The target is Swi5-dependent recombination DNA repair protein 1 homolog, from Decapoda.

Target sequence: MTPGKQKRPQATEEDQDETTSSEPKFKVPRKSPKKENEVDNNEDILHEIQETRTRLKEKEETVRKLRLVKMYRTKWEMQGLDTVTDQWLQACQEALADLREKVREIRARETGEEELTLKLLMDNLGIDTKLLKLDEAEDCFTT

Starting binder sequence: GNLTIESRPVPFERGNRIYWLETLKIKERGVERTFLTVEITETLPDGREIYRLYYLDVENGLLFAYTRQ

Folding the sequences together gives this model.
Amino acid sequence: MTPGKQKRPQATEEDQDETTSSEPKFKVPRKSPKKENEVDNNEDILHEIQETRTRLKEKEETVRKLRLVKMYRTKWEMQGLDTVTDQWLQACQEALADLREKVREIRARETGEEELTLKLLMDNLGIDTKLLKLDEAEDCFTT
Amino acid sequence: GNLTIESRPVPFERGNRIYWLETLKIKERGVERTFLTVEITETLPDGREIYRLYYLDVENGLLFAYTRQ
């Protein structure tokens, strides 16, 4: 996702709804008052709010990724530490174990199948299993 | 120099935690580094949120951590 170069991101031009599909000139429109329309307008407004929140989250994610790059560059100026702490290793292991269980829960509901090993998960993420001390035969992390 | 960033985020939640797992491949001046990042937002029973961010250089085992309440 690219950084927020959004100038008119807000889809106020989204011409919601085909009922007014060709009304570009009324776009900053007043809130129409009529009721059948009001119910539809409420749903349209809620949809528009959700879309705006989604776009905001996308911009925040772009800023977050750039922040990650900045931290990487700062790390280059710092001494590497032999003391990669067990806390940090454990956090990665916990996140992966929780992710595997989350996926298993979803699969069990949808297909009844729970097949997902930590190795498969890490391969999908591009993570070297030895980096996190994965025991592939036991499908668990070793200490 | 040129900077290329590839990122594959995996957001999910379980229990009282919201996770973002992400691999970053950063290529700069012919050097490519891969990081695993783990971002955790945890909601405590009293409603406070704790934010933790970890970086692991997958080739060298170096970590960086940032925590905020």
């Amino acid at each position: 996702m690219t950084p927020g170069k959004q100038k008119r991101p807000q889809a106020t031009e989204e011409d919601q709804d085909e009922t007014t599909s060709s009304e570009p000139k009324f776009k900053v429109p007043r809130k129409s008052p009529k009721k059948e329309n009001e119910v539809d307008n409420n749903e349209d407004i809620l949809h528009e709010i959700q879309e705006t929140r989604t776009r905001l989250k996308e911009k925040e994610e772009t800023v977050r990724k750039l922040r990650l790059v900045k931290m990487y560059r700062t790390k280059w100026e710092m001494q590497g530490l032999d003391t990669v702490t067990d806390q940090w290793l454990q956090a990665c292991q916990e996140a992966l174990a929780d992710l595997r269980e989350k996926v298993r829960e979803i699969r069990a509901r949808e297909t009844g199948e729970e097949e997902l090993t930590l190795k498969l998960l890490m391969d999908n993420l591009g993570i070297d299993t030895k980096l996190l001390k994965l025991d592939e035969a036991e499908d668990c992390f070793t200490t | 120099g040129n900077l290329t960033i590839e990122s594959r985020p995996v957001p999910f939640e379980r229990g009282n935690r919201i996770y973002w797992l992400e691999t970053l491949k950063i290529k700069e001046r012919g050097v490519e580094r891969t990081f695993l990042t783990v971002e955790i937002t945890e909601t405590l029973p009293d409603g406070r949120e704790i934010y933790r961010l970890y970086y692991l250089d997958v080739e060298n085992g170096l970590l960086f951590a940032y925590t905020r309440q």

All structures and binding effects described here are predicted by a model, and none is an experimental result.

The first design makes the changes I5Q/I26M in the starting binder, where Ile5 on strand 1 and Ile26 on strand 2 both rest against target Val69. Predicted affinity is much lower. The model finds no reliable placement for the binder, possibly because a polar glutamine and a flexible methionine cover the valine less well than two branched hydrocarbon side chains. The starting binder remains the working design.

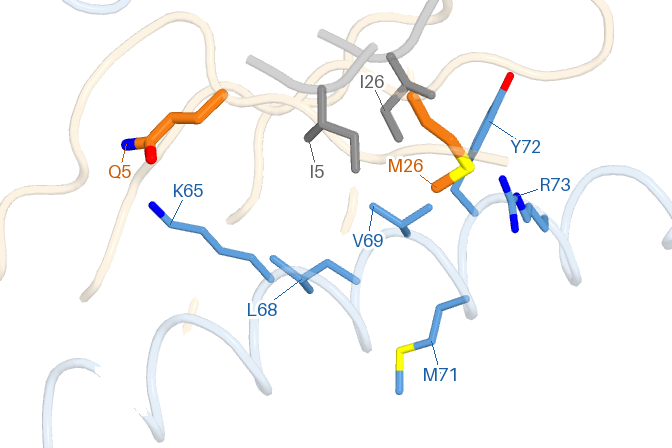
I5Q/I26M is overlaid on the earlier pose near target Leu68, Val69 and Tyr72, with old side chains gray, new ones orange and target residues blue. Here and below, any dashes link polar atoms that lie close in one sampled model; the text counts only contacts that most of the models share.

T23F/I26W puts two aromatic rings on strand 2, where Thr23 grazes target Leu125 and Ile127, and Ile26 meets target Val69. The predicted effect is negative, and the pair is dropped. With the binding geometry uncertain, crowding by the larger rings is only a plausible explanation.

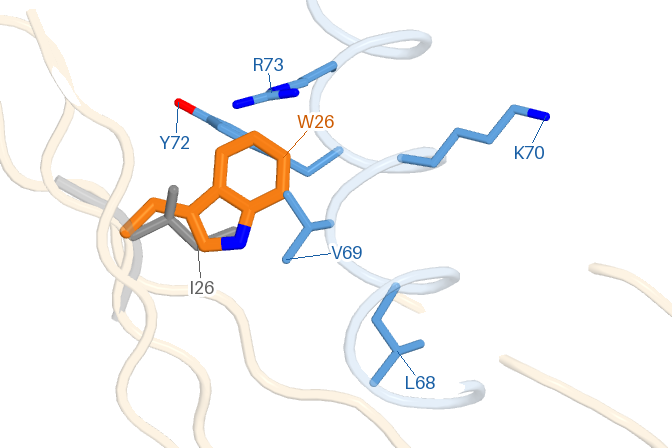
I26W is overlaid on the earlier pose beside target Val69, Tyr72 and Arg73.

In R17Y/T23L, also on strand 2, tyrosine replaces an arginine that forms a salt bridge with target Glu94, and leucine replaces the threonine near target Leu125 and Ile127. By the model, this design is much less likely to bind. No dependable pose emerges. Losing the charge pair may matter, although its cost cannot be separated from that of T23L.

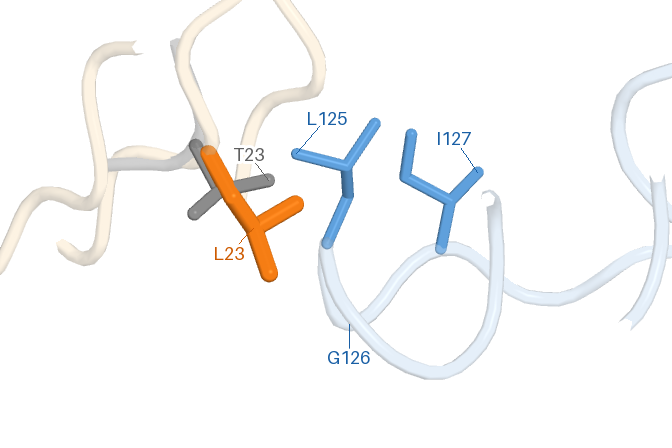
T23L is superimposed on the earlier pose near target Leu125, Gly126 and Ile127.

F12M/F64N removes two binder rings: Phe12 on strand 1 lies against target Ala95, Asp98 and Leu99, and Phe64 on strand 5 against target Met71. Predicted affinity falls sharply, and both phenylalanines stay. The new contacts are uncertain, but neither replacement offers the broad nonpolar face that probably suits these sites.

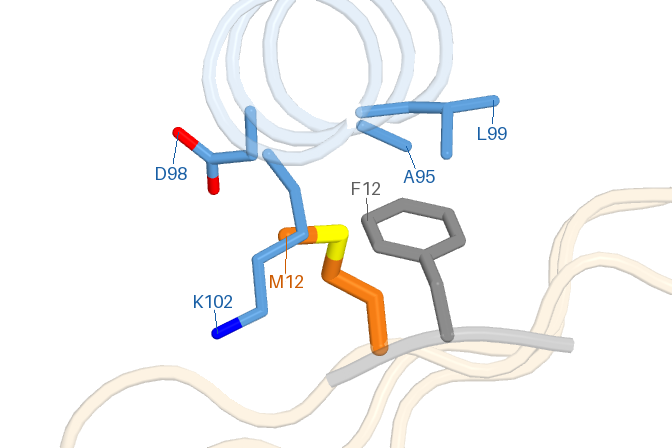
F12M is shown with target Ala95, Asp98, Leu99 and Lys102.

R29I/L36F alters binder Arg29, a loop residue with no stable partner, and Leu36 on strand 3, which nestles among target Cys92, Ile127 and Leu132. This design has lower predicted affinity. The model cannot place it reliably; perhaps the hydrophobic patch accommodates leucine more easily than a rigid ring.

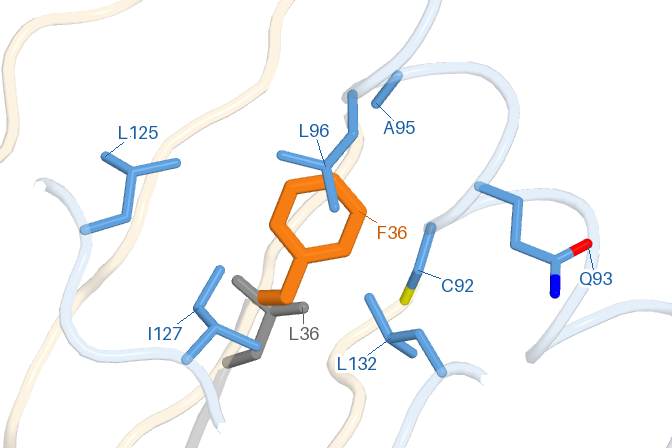
L36F is overlaid on the earlier pose among target Cys92, Ile127 and Leu132.

R17Q/L62I neutralizes the binder's partner for target Glu94 and reshapes Leu62 on strand 5, which touches target Lys75. The predicted effect is strongly negative, with no well-defined complex. Both designs that replace Arg17 have now fared badly, suggesting that its salt bridge matters, though each carries a second change.

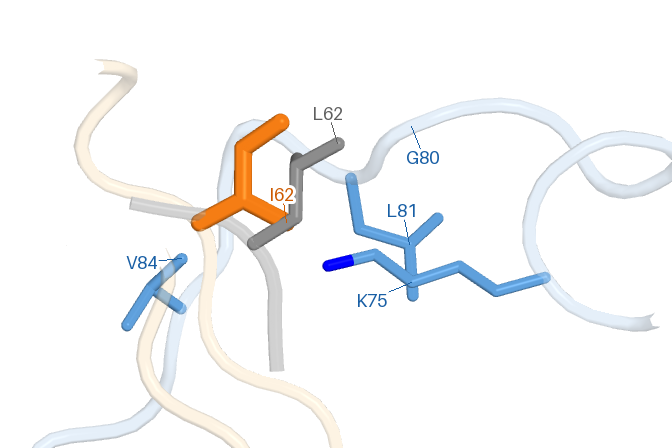
L62I is superimposed on the earlier pose near target Lys75, Leu81 and Val84.

Y19S/L56I acts on strands 2 and 4. Binder Tyr19 covers target Ala95 and Asp98 and hydrogen-bonds to the latter, while binder Leu56 contacts target Leu131. The model rates binding as much less likely and leaves the pose unresolved. Serine keeps a hydroxyl but is probably too short to reproduce either the tyrosine's hydrogen bond or its packing.

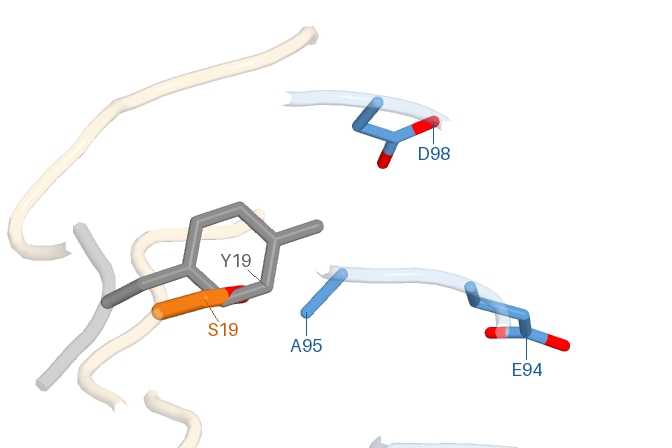
Y19S is shown beside target Glu94, Ala95 and Asp98.

V10M/L21R replaces Val10 on strand 1, which touches target Leu125, and Leu21 on strand 2, which touches target Leu96. Predicted affinity is far lower, so the working design is still the starting binder. There is no trustworthy pose to inspect, but pressing a charged arginine against a leucine is likely to cost hydration without supplying a compensating partner.

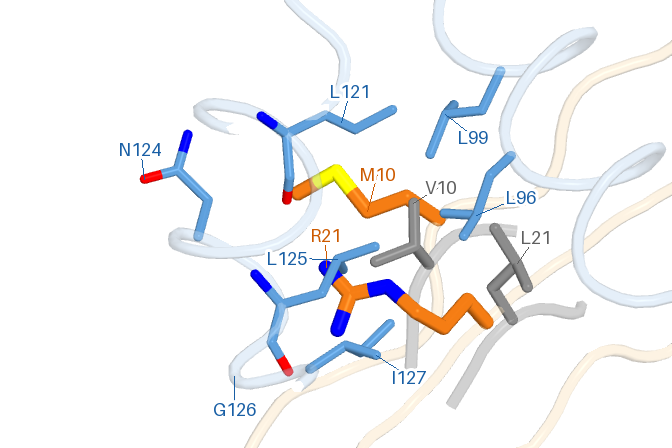
V10M/L21R is overlaid on the earlier pose near target Leu96, Leu99 and Leu125.

Y55R/L63Y changes strands 4 and 5. Binder Tyr55 lies against target Leu68 and Met71 and hydrogen-bonds to the Leu68 backbone, while binder Leu63 contacts target Val84 and Trp88. The predicted effect is strongly positive, and this becomes the working design.

The new Tyr63 spans target Val84, Thr85 and Trp88, whereas Arg55 only brushes target Met71 and Trp88. The binder shifts, giving up the salt bridge from its Glu22 to target Arg64 and the contacts of its Leu24 and Ile26 with target Leu68 and Val69, respectively. The larger ring at position 63 may cover its patch better, or removing Tyr55 may let the binder settle differently. The contacts alone do not explain so large a gain.

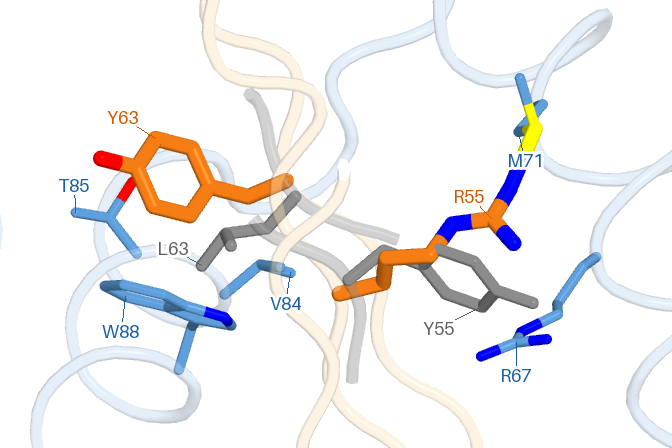
Y55R/L63Y is shown near target Met71, Val84, Thr85 and Trp88, with the old binder laid onto the new pose.

Y63L/R68L, on strand 5, restores leucine where Tyr63 meets target Val84, Thr85 and Trp88, and replaces binder Arg68, which grazes target Thr2. Predicted affinity is lower than for the working design, so Tyr63 and Arg68 stay. In a shifted pose, Leu63 reaches the same three target residues and binder Leu68 has no lasting contact. Tyrosine may fill the site more fully, but the lost arginine could also contribute.

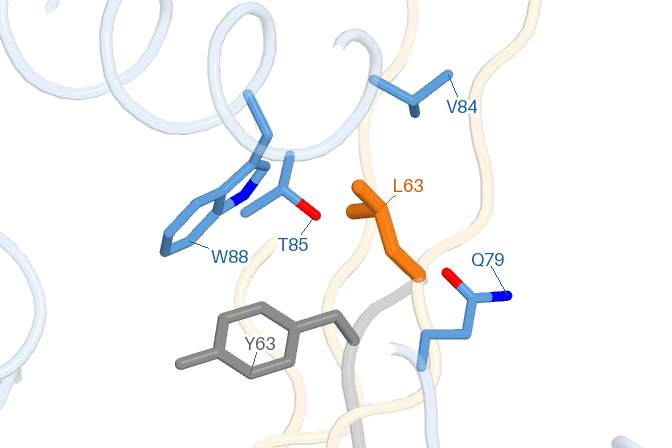
Y63L is shown with target Val84, Thr85 and Trp88.

L56K/L62R introduces two positive charges. In the working design, Leu56 touches target Trp88 and Leu131, while Leu62 no longer has a regular partner. By the model, the result is more likely to bind, and both changes join the working design.

Binder Lys56 keeps the contact with target Trp88, and Arg62 lies against target Trp76. The pose moves again: binder Ile5 meets target Lys65, Glu22 regains its bridge to target Arg64, and Leu24 returns to target Leu68, while Thr23 loses a hydrogen bond to the backbone of target Leu125. Long cationic side chains can interact favorably with tryptophan rings, which may explain the gain together with the restored contacts.

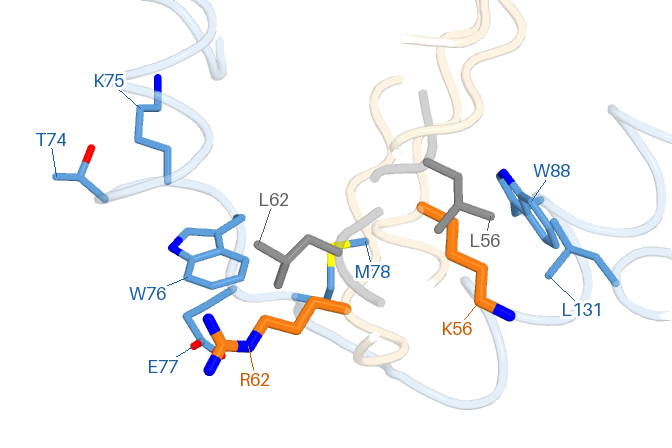
L56K/L62R is shown with target Trp76, Trp88 and Leu131.

F12K/R17M replaces binder Phe12, now surrounded by target Ala95, Asp98, Leu99 and Lys102, and binder Arg17, still paired with target Glu94. The predicted effect is large and negative, and neither change is kept. No clear pose is found. A charge at a packing site and a neutral chain at a salt bridge probably both mismatch their surroundings.

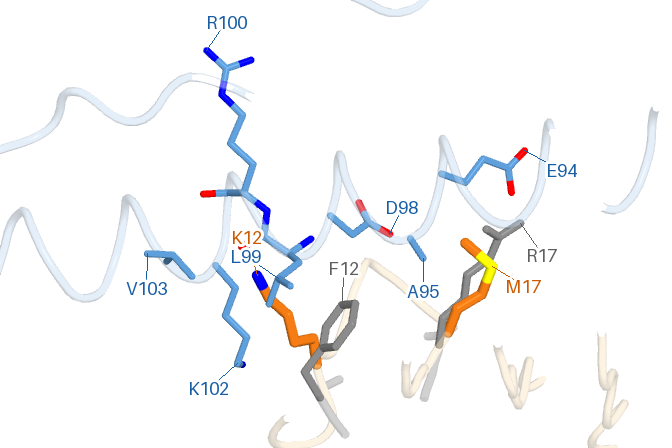
F12K/R17M is overlaid on the earlier pose near target Glu94, Ala95, Asp98, Leu99 and Lys102.

F12R/L21W puts arginine into that same phenylalanine site and enlarges binder Leu21, the neighbor of target Leu96. Binding becomes much less likely by the model, which cannot settle on an arrangement. Methionine, lysine and arginine at position 12 have all accompanied large losses, consistent with a need for the ring, although tryptophan may also be too bulky for position 21.

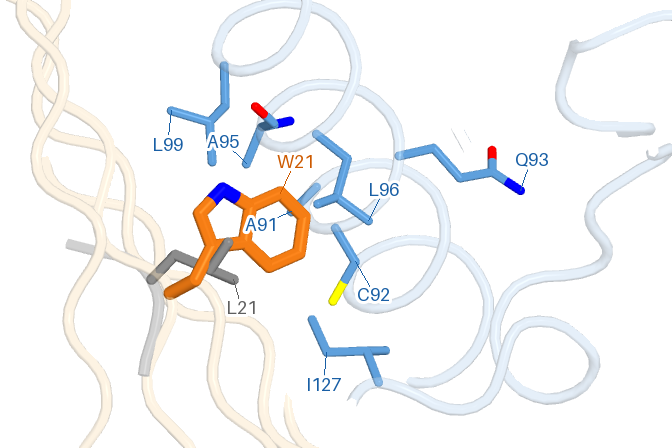
L21W is superimposed on the earlier pose among target Cys92, Leu96, Leu99 and Ile127.

K56F/N60E exchanges the binder lysine on target Trp88 for a ring and adds an acid at binder Asn60, a loop residue without a stable contact. Predicted affinity goes down, and the working design stands. The binder shifts, neither new residue engages the target consistently, and its Tyr63 loses a contact with target Met78. Phenylalanine apparently does not take over the lysine's role, and the reduced positive charge may also matter.

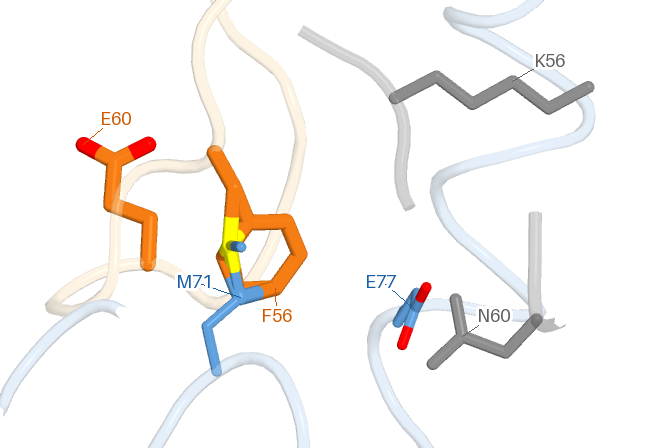
K56F/N60E is shown near target Met71 and Glu77, with the old binder laid onto the new pose.

R14K/R55L replaces two binder arginines. Arg14 on strand 1 lies along target Asp98, Glu101 and Lys102 and forms salt bridges with Asp98 and Glu105; Arg55 now rests on target Met71. The predicted effect is negative, so both are retained. Lys14 reaches only target Asp98, Leu55 meets target Tyr72, and nearby packing rearranges, with binder Tyr63 and Phe64 leaving target Met78. Lysine preserves the charge at position 14, but arginine's longer reach and broader tip seem better suited to bridging two acids.

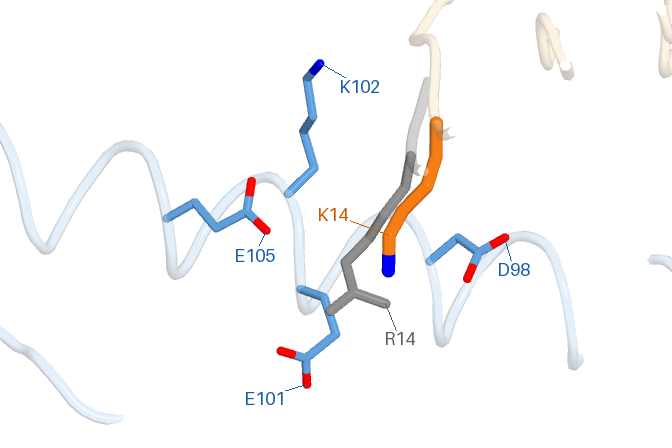
R14K is shown with target Asp98, Glu101, Lys102 and Glu105.

I18W/Y51H alters residues on strands 2 and 4 that make no persistent contact with the target. Predicted affinity is essentially unchanged, and the pair is not adopted. The replacements also stay clear of the interface, which probably explains the tolerance, although binder Phe64 loses its contact with target Met78.

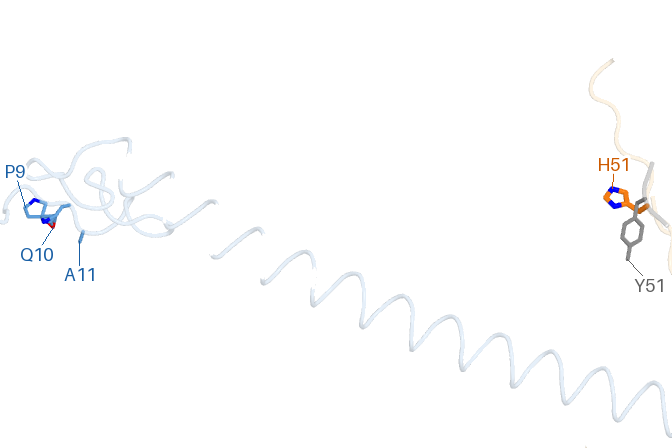
Y51H is shown with target Pro9, Gln10 and Ala11.

Y54V/Y66N shrinks Tyr54 on strand 4, which sits against target Gln87, Trp88 and Ala91, and Tyr66 on strand 5, which has no regular partner. The predicted effect is about neutral, leaving the working design as it is. Val54 touches the same three target residues, and binder Arg52 gains a salt bridge to target Glu94, while binder Tyr63 and Phe64 lose target Met78. These gains and losses may cancel.

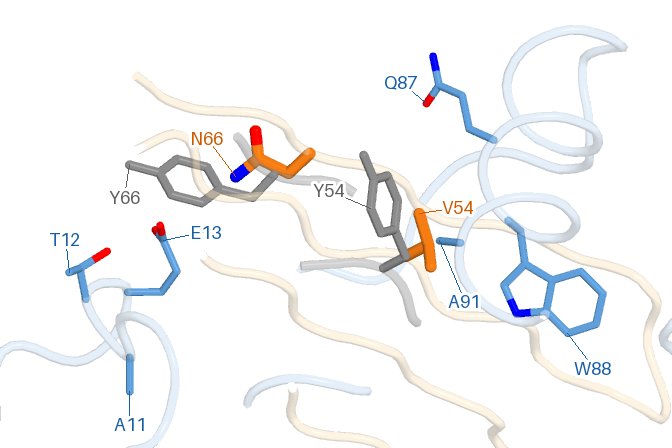
Y54V/Y66N is shown with target Thr12, Gln87, Trp88 and Ala91.

E39V/K56E removes an acid on strand 3 that has no stable target contact and reverses the charge of the lysine on target Trp88. The model makes this design much less likely to bind and gives it no reliable pose. A carboxylate is a poor partner for the electron-rich face of tryptophan, so K56E is the likelier cause, though an effect of E39V cannot be excluded.

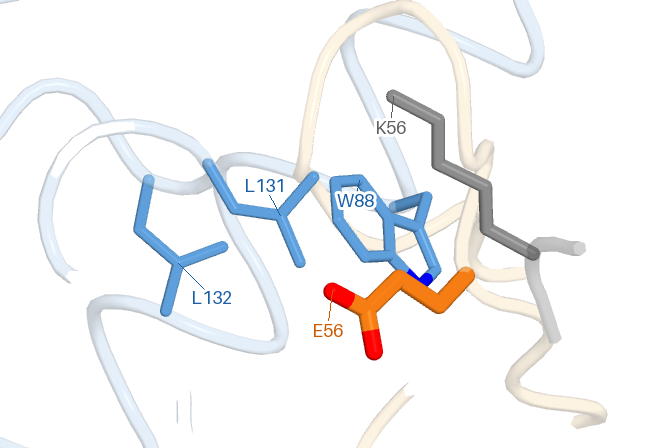
K56E is overlaid on the earlier pose near target Trp88, Leu131 and Leu132.

The best design overall is the working design carrying Y55R/L56K/L62R/L63Y. Its predicted affinity is much higher than that of the starting binder, and its interface is modelled with confidence.

Final binder sequence: GNLTIESRPVPFERGNRIYWLETLKIKERGVERTFLTVEITETLPDGREIYRLYRKDVENGRYFAYTRQ

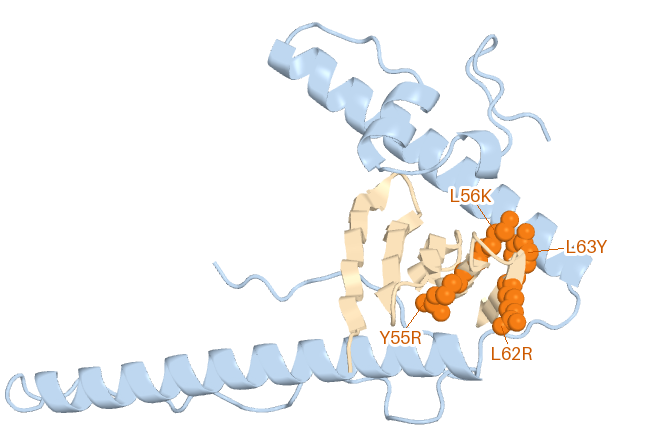
The whole final complex shows the target in pale blue and the binder in pale orange, with the Y55R/L56K/L62R/L63Y side chains as orange spheres.

The predictions favor a binder that meets the target helix from Glu94 to Glu105 with both rings and positive charges: Phe12 for packing, Tyr19 for packing and a hydrogen bond, and Arg14 and Arg17 for salt bridges. They favor medium-sized aliphatic side chains at binder positions 5 and 26, near target Leu68 and Val69, and at 21 and 36, against the patch formed by target Cys92, Leu96, Ile127 and Leu132. From target Met71 to Trp88, the preferred binder combination is Tyr63 with Arg55, plus Lys56 and Arg62 against the two tryptophans. Binder positions 18, 51, 54 and 66 appear more tolerant.

Because the changes come in pairs, each single-residue preference is an inference. Taken together, the predictions argue against removing the binder's rings at 12 and 19, replacing its arginines at 14 and 17, putting bulky or polar groups into its aliphatic contacts, or placing an acid beside target Trp88.